The surface this nanobody covers is a largely nonpolar helical face, bordered by loops and both chain ends, on a DUF2285 domain-containing protein from Sphingomonadaceae. However plausible, the structures and binding effects described here are predictions, not measurements.

Target sequence: MPCTVFEVRRLAPEASVATRYDQQHFVTYARLLSAERAGADWREAASSILLCDVDRDPDGSRQCWESHLARAHWVVGA

Starting nanobody: EVQLVESGGGLVQAGGSLRLSCVASGITIRDSLLAWYRQPPGNERDWVATISPRGIFYADSVKGRFTVSRDNAKNTLYLQMNSLEPEDTATYYCWDILRDIWGQGTLVTVSS

Modelled complex:
């Protein structure tokens, strides 16, 4: 995969159209969806894909993971 | 099995136009997250454009000159390239982001 690293915000966008942020994070979204299909633990996905510090901020990490996963599903039309 | 096959590359003079095709099988173009990338000789692959069910995005270097479109009936993604410059010389690839599947590429050479 192409390697371009963009800053992950605490919450993904909720706009009704795809945004520049979404474009920058399509690979991130694909990884989240793949991890979900593989049954990965949300803590591992949040830390490895979204680069959250789950131990230091478990509630924030959960919100970050939930928002980005929901956005990923919306982007692919699910 | 998912396959992407690019075609339409060739030699064109600067200022010219070319249309690339990416024919998909095993997926439905309308429901897919697809991108065009290009690899100039001796360089890394550069992002060109992305098409998703929710919108189309372009790299700044091609915005206004390149247009992505699709034909759902033919399950084909197009890249219309206008006002070509020698710097656009590259092998152009179609990429299924979700499945991490690349086509074989099609070479575009823009002569000055």
């Amino acid at each position: 995969m192409p390697c371009t690293v963009f800053e992950v915000r605490r919450l993904a966008p909720e706009a009704s159209v795809a945004t520049r942020y979404d474009q920058q994070h399509f690979v991130t979204y694909a990884r989240l969806l793949s991890a979900e299909r593989a049954g990965a633990d949300w803590r591992e996905a949040a830390s490895s894909i979204l680069l959250c510090d789950v131990d230091r901020d478990p509630d924030g990490s959960r919100q970050c993971w939930e928002s980005h996963l929901a956005r990923a599903h919306w982007v692919v039309g699910a | 099995e998912v396959q992407l096959v690019e075609s339409g590359g060739g030699l064109v003079q600067a200022g010219g136009s070319l249309r690339l095709s990416c024919v998909a099988s095993g997926i439905t173009i309308r429901d897919s997250l697809l991108a065009w990338y290009r690899q100039p000789p001796g360089n890394e692959r550069d992002w060109v454009a992305t098409i998703s069910p929710r919108g189309i995005f372009y790299a700044d270097s091609v915005k206004g000159r390149f247009t992505v479109s699709r034909d759902n009936a033919k399950n084909t993604l197009y890249l219309q390239m206008n006002s070509l410059e020698p710097e656009d010389t590259a092998t152009y690839y179609c990429w299924d982001i979700l499945r991490d599947i690349w086509g074989q590429g099609t070479l575009v050479t823009v002569s000055s």

Numbering is sequential along each chain and follows no antibody scheme. Each trial is made from and compared with the current lead, initially the starting nanobody.

Is complex formation predicted to be favoured or disfavoured by D100->Y? Strongly disfavoured. In CDR3, D100 rests against target M1, whereas tyrosine only grazes target V27, A30 and R31. Binder W102 also loses target P2, suggesting that the ring unsettles the fit around the target's N-terminus.

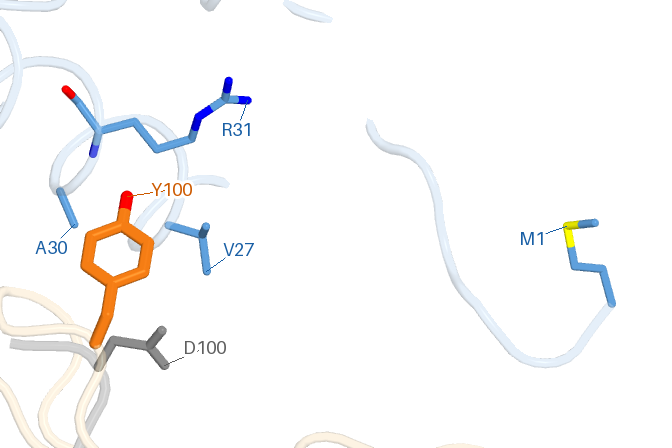
D100->Y, with the old side chain in gray, the new one in orange, and target M1, V27, A30 and R31 in blue. In every panel, a dashed line is a polar contact in that particular model; some don't hold up in repeat predictions, and the text doesn't count them.

Is P53->K a neutral change for predicted binding? No, it is detrimental. This CDR2 position trades target V76 for G77, and binder I97 loses target V27. In this setting, lysine seems not to repay the lost nonpolar contact.

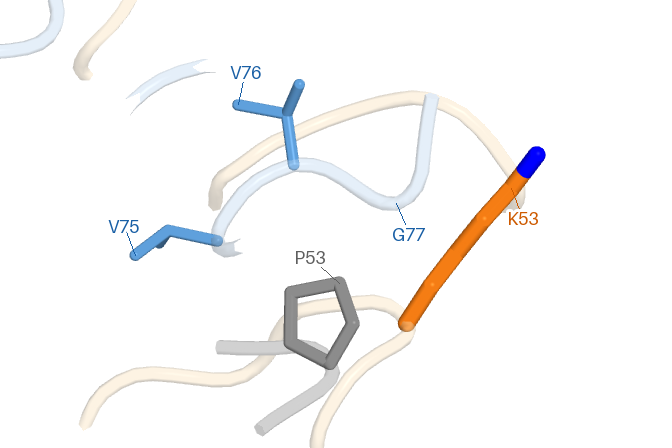
P53->K beside target V75, V76 and G77.

Is the variant with L33->E, P53->W and R54->W predicted to bind more strongly? No, far more weakly, and it has no reliable placement. In the current lead, L33 of CDR1 touches target F26, P53 touches target V76, and R54 hydrogen-bonds to the target's W74 backbone. Burying a charge or adding bulky rings could each be responsible.

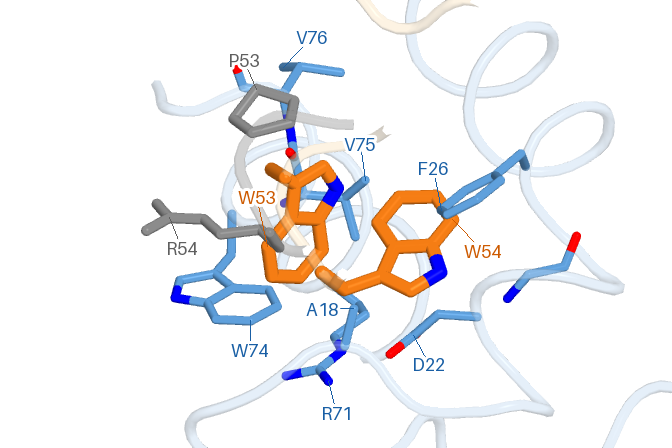
R54->W and P53->W laid onto the earlier pose, near target F26, W74, V75 and V76.

Does I97->P make the nanobody a weaker predicted binder? Yes, much weaker. I97 in CDR3 lies against target F26 and V27, while the variant finds no convincing position. Proline restricts the backbone and may distort the loop.

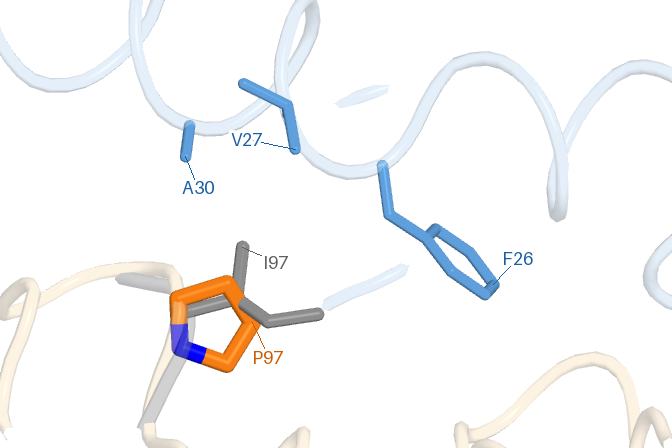
I97->P laid onto the earlier pose, near target F26, V27 and A30.

Is the modelled complex favoured or disfavoured by I97->F? Strongly disfavoured. Phenylalanine keeps target F26, leaves V27 and reaches Y29, A30, V75 and V76. However, the nanobody shifts: its L33 and F57 lose target F26, and its Y37 loses target P2. The ring apparently makes room at its neighbours' expense.

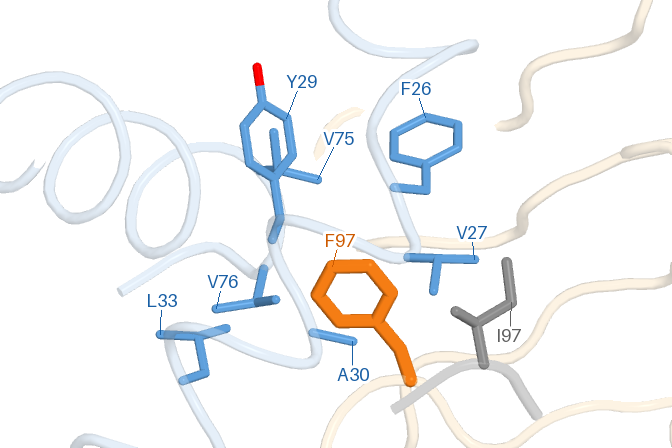
I97->F among target F26, Y29, A30, V75 and V76.

Is T50->N neutral as far as computed binding goes? No, it is harmful. Both residues touch target F26 from CDR2, and asparagine adds a hydrogen bond to the target's Q23 backbone. That bond may not cover the cost of stripping water from an amide.

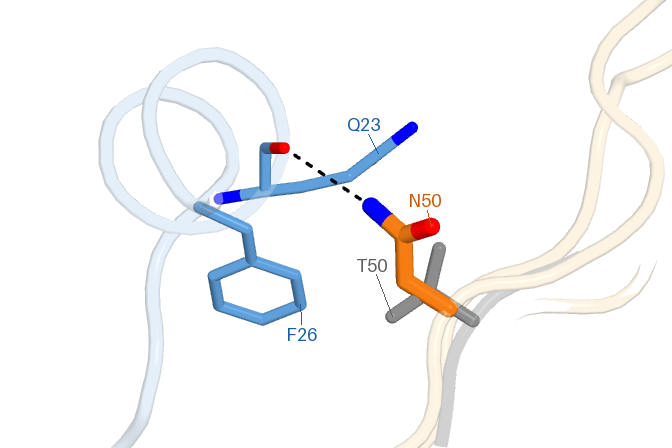
T50->N beside target Q23 and F26.

Is the variant with D31->N, F57->V and D100->S expected to bind more strongly? No, far more weakly, with no dependable binding geometry. Beforehand, D31 in CDR1 has no steady contact, F57 in CDR2 spans target A18, T19, Q23 and F26, and D100 meets target M1. Losing the broad aromatic contact is a plausible cause, though it is not tested alone.

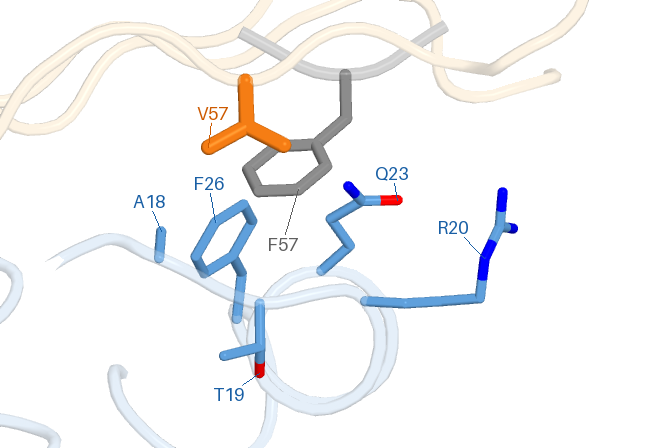
F57->V near target A18, T19, Q23 and F26.

Does G55->E weaken predicted binding? Yes, greatly. G55 in CDR2 makes no lasting target contact, yet the variant cannot be placed reliably. Contacts do not explain this; perhaps the turn cannot accommodate a long, charged side chain.

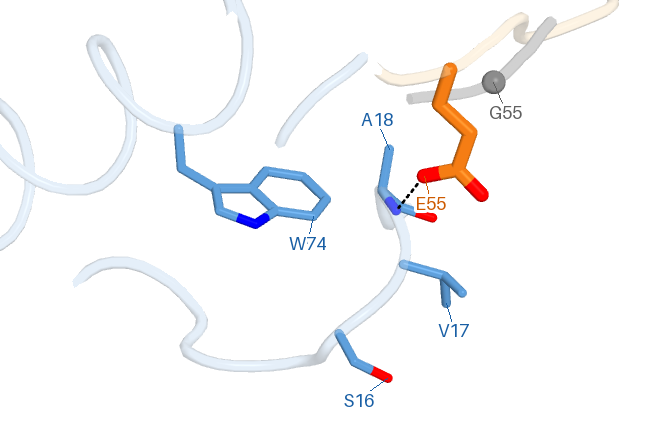
G55->E near target S16, V17, A18 and W74.

Is complex formation computed to be favoured or disfavoured by binder L33->W? Strongly disfavoured. Leucine sits against target F26, but tryptophan leaves the complex ill defined, probably because it is too large for the space.

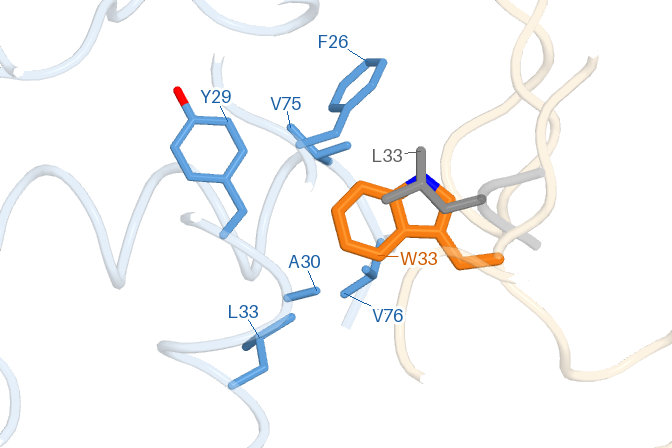
Binder L33->W near target F26, Y29, A30 and V76.

Is the combination of L33->M, R54->N and G55->A neutral for predicted binding? No, it is beneficial, and becomes the current lead. M33 keeps target F26, and A55 brushes target A18 and V75. N54 preserves arginine's contacts with target W74 and V75 and adds a backbone-to-backbone hydrogen bond with V75. Binder S52 also bonds to that backbone, while binder W47 gains target F26 and I97 loses target V27. CDR2 seems better seated, but no single mutation can take the credit.

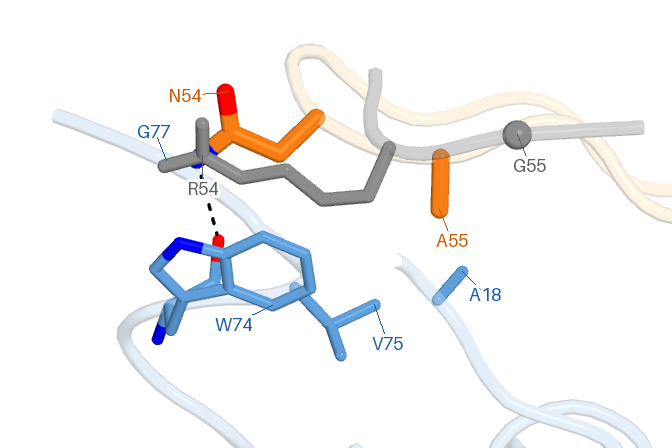
R54->N and G55->A beside target A18, W74 and V75.

Is the variant with S52->L, N54->W and A55->I predicted to bind more strongly? No, much more weakly, and no trustworthy arrangement emerges. Binder S52 and N54 hydrogen-bond to the target backbone at V75 and W74. Larger nonpolar residues probably sacrifice those bonds and crowd the turn.

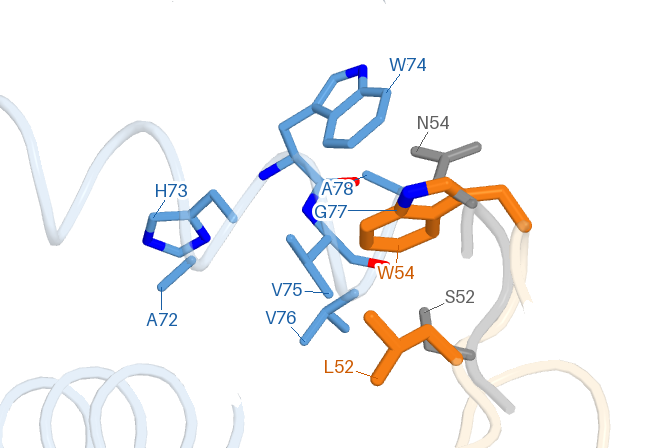
N54->W and S52->L laid onto the earlier pose, along target A72 to A78.

Does I97->A make the nanobody a weaker predicted binder? No, a stronger one, and the mutation is carried forward. Isoleucine here presses on target F26 and A30, whereas alanine only skims target M1 and A30. Reduced contact does not itself explain the gain, but together with the phenylalanine result it suggests a crowded site.

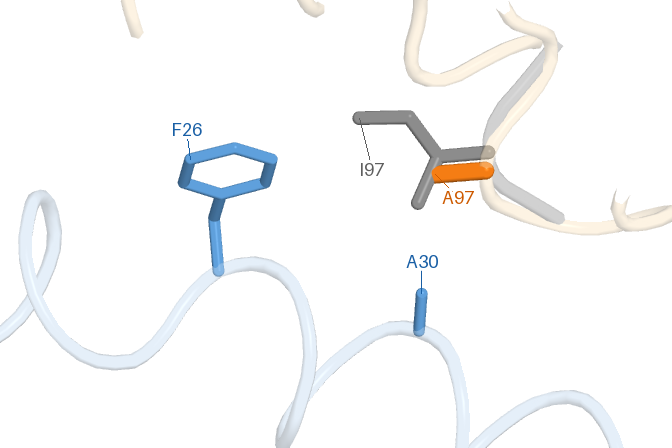
I97->A beside target F26 and A30.

Is the modelled complex favoured or disfavoured by S52->Y, N54->H and D100->M together? Strongly disfavoured. Y52 bonds to the target backbone at D22 instead of V75, H54 loses the hydrogen bonds to target W74 and V75, and M100 loses aspartate's bond to the target's M1 backbone. Tyrosine's wider contact apparently cannot offset these combined losses.

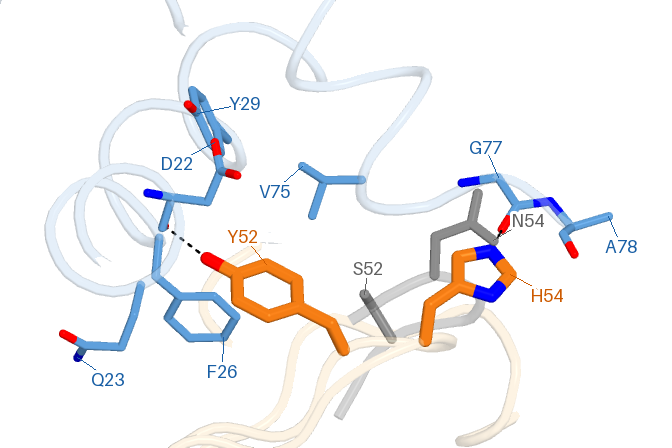
S52->Y and N54->H near target D22, Q23, F26 and V75.

Is N54->A neutral for computed binding? No, it is detrimental. Alanine retains the backbone pairing with target V75 but loses the hydrogen bond to W74, suggesting that the amide matters. The salt bridge between binder D60 and target R20 also disappears.

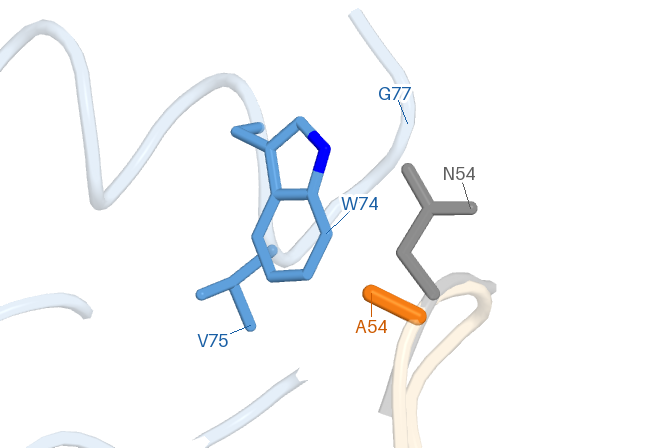
N54->A beside target W74, V75 and G77.

Is the A35->R variant predicted to bind more strongly? No, it appears comparable, so the current lead stays. At this CDR1 position, arginine leans on target F26, which alanine scarcely reaches. Binder W47 loses that ring and binder D60 loses its salt bridge, so gains and losses may cancel.

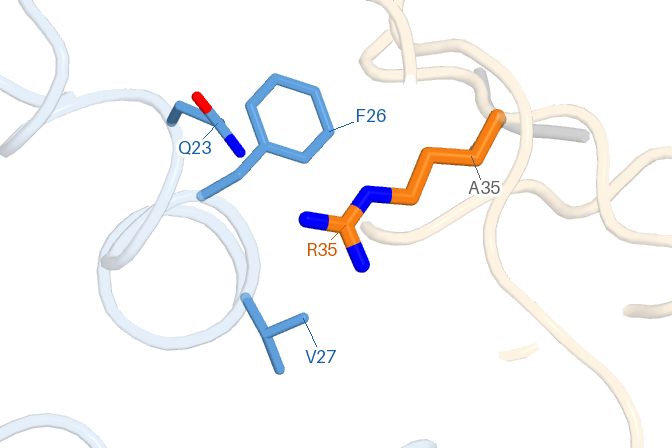
A35->R near target Q23, F26 and V27.

Does L98->N make the nanobody a weaker modelled binder? Yes, weaker. Leucine in CDR3 nestles against target A30 and L33, with a backbone hydrogen bond to target S34. Asparagine offers only a backbone bond to target R37, and probably suits this nonpolar patch poorly.

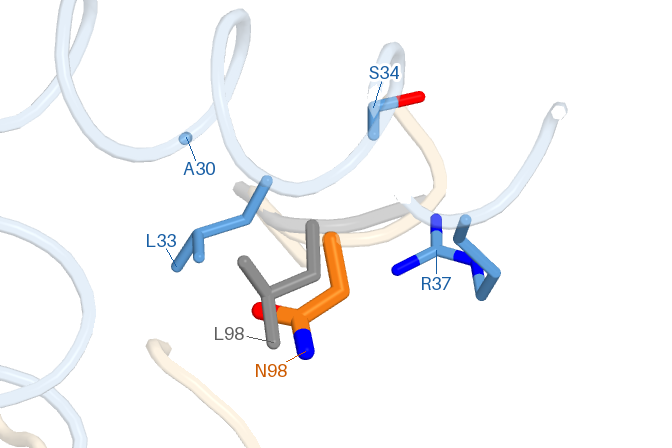
L98->N beside target A30, L33, S34 and R37.

Is complex formation predicted to be favoured or disfavoured by N54->L? Disfavoured. Leucine keeps the backbone pairing with target V75 and reaches G77, but, like alanine, loses the hydrogen bond to target W74. Extra nonpolar contact seems no substitute for that bond.

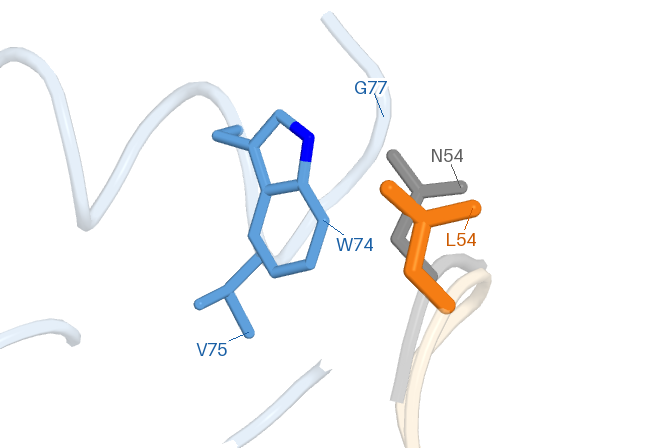
N54->L beside target W74, V75 and G77.

Is P53->K neutral for the predicted binding of the current lead? No, it is highly beneficial, and it is kept. Where proline simply touches target V76, lysine pairs backbones with it, lies against target G77 and hydrogen-bonds to the G77 backbone. Binder F57 also regains target F26. Unlike proline, lysine has a backbone NH to donate. Since the same mutation harms the starting nanobody, the intervening mutations probably position the loop to use it.

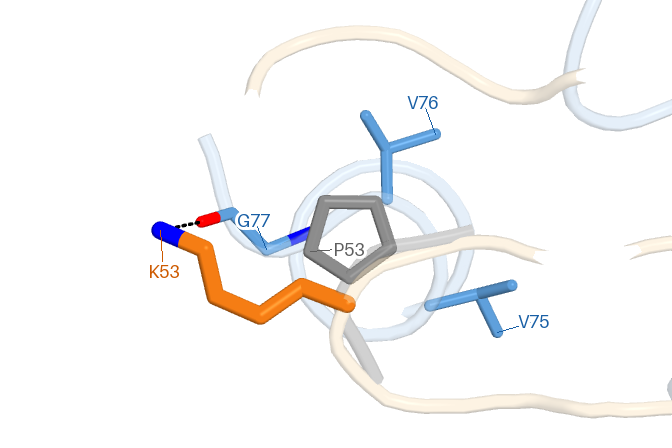
P53->K beside target V75, V76 and G77.

Is the variant with T50->N, Y58->Q and L98->F expected to bind more strongly? No, far more weakly. N50 still touches target F26, Q58 in CDR2 loses a faint contact with target Q23, and F98 moves from target A30 and V76 toward R37. Binder K53 also loses its backbone pairing with target V76. T50->N is unfavourable alone in the starting nanobody, but the blame here cannot be divided.

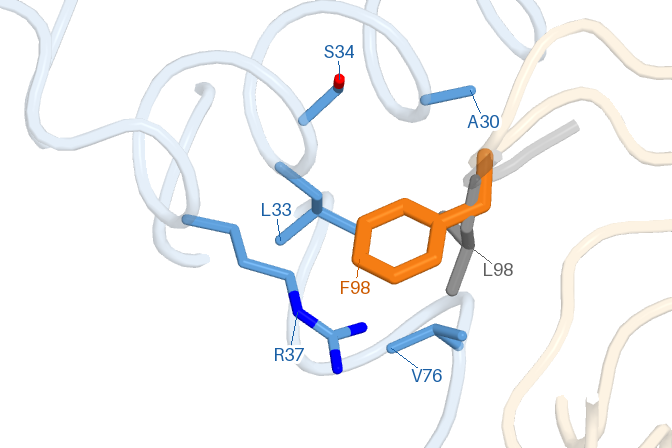
L98->F among target A30, L33, S34, R37 and V76.

The best design overall carries L33->M, P53->K, R54->N, G55->A and I97->A. It is predicted to bind far better than the starting nanobody, through a confidently modelled interface.

Final nanobody: EVQLVESGGGLVQAGGSLRLSCVASGITIRDSMLAWYRQPPGNERDWVATISKNAIFYADSVKGRFTVSRDNAKNTLYLQMNSLEPEDTATYYCWDALRDIWGQGTLVTVSS

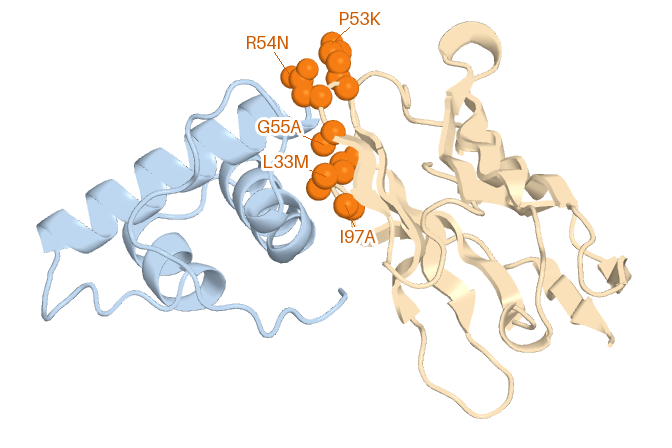
The final complex, with the target in pale blue, the binder in pale orange and the mutated side chains as orange spheres.

Against this target, the predictions favour a CDR2 that hydrogen-bonds along the target backbone from W74 to G77. On the binder, that means serine at 52, asparagine at 54, a small residue at 55 and, with the other retained mutations present, lysine at 53.

They also favour close nonpolar contact around target F26 and A30, supplied by binder M33, W47, T50, F57 and L98, with a small alanine at 97. Binder Y37, W95, D100 and W102 cover the target's N-terminus. The binder changes to avoid are large rings at 33, 97 or 100, proline at 97, glutamate at 55, asparagine at 50 or 98, and nonpolar replacements at 54.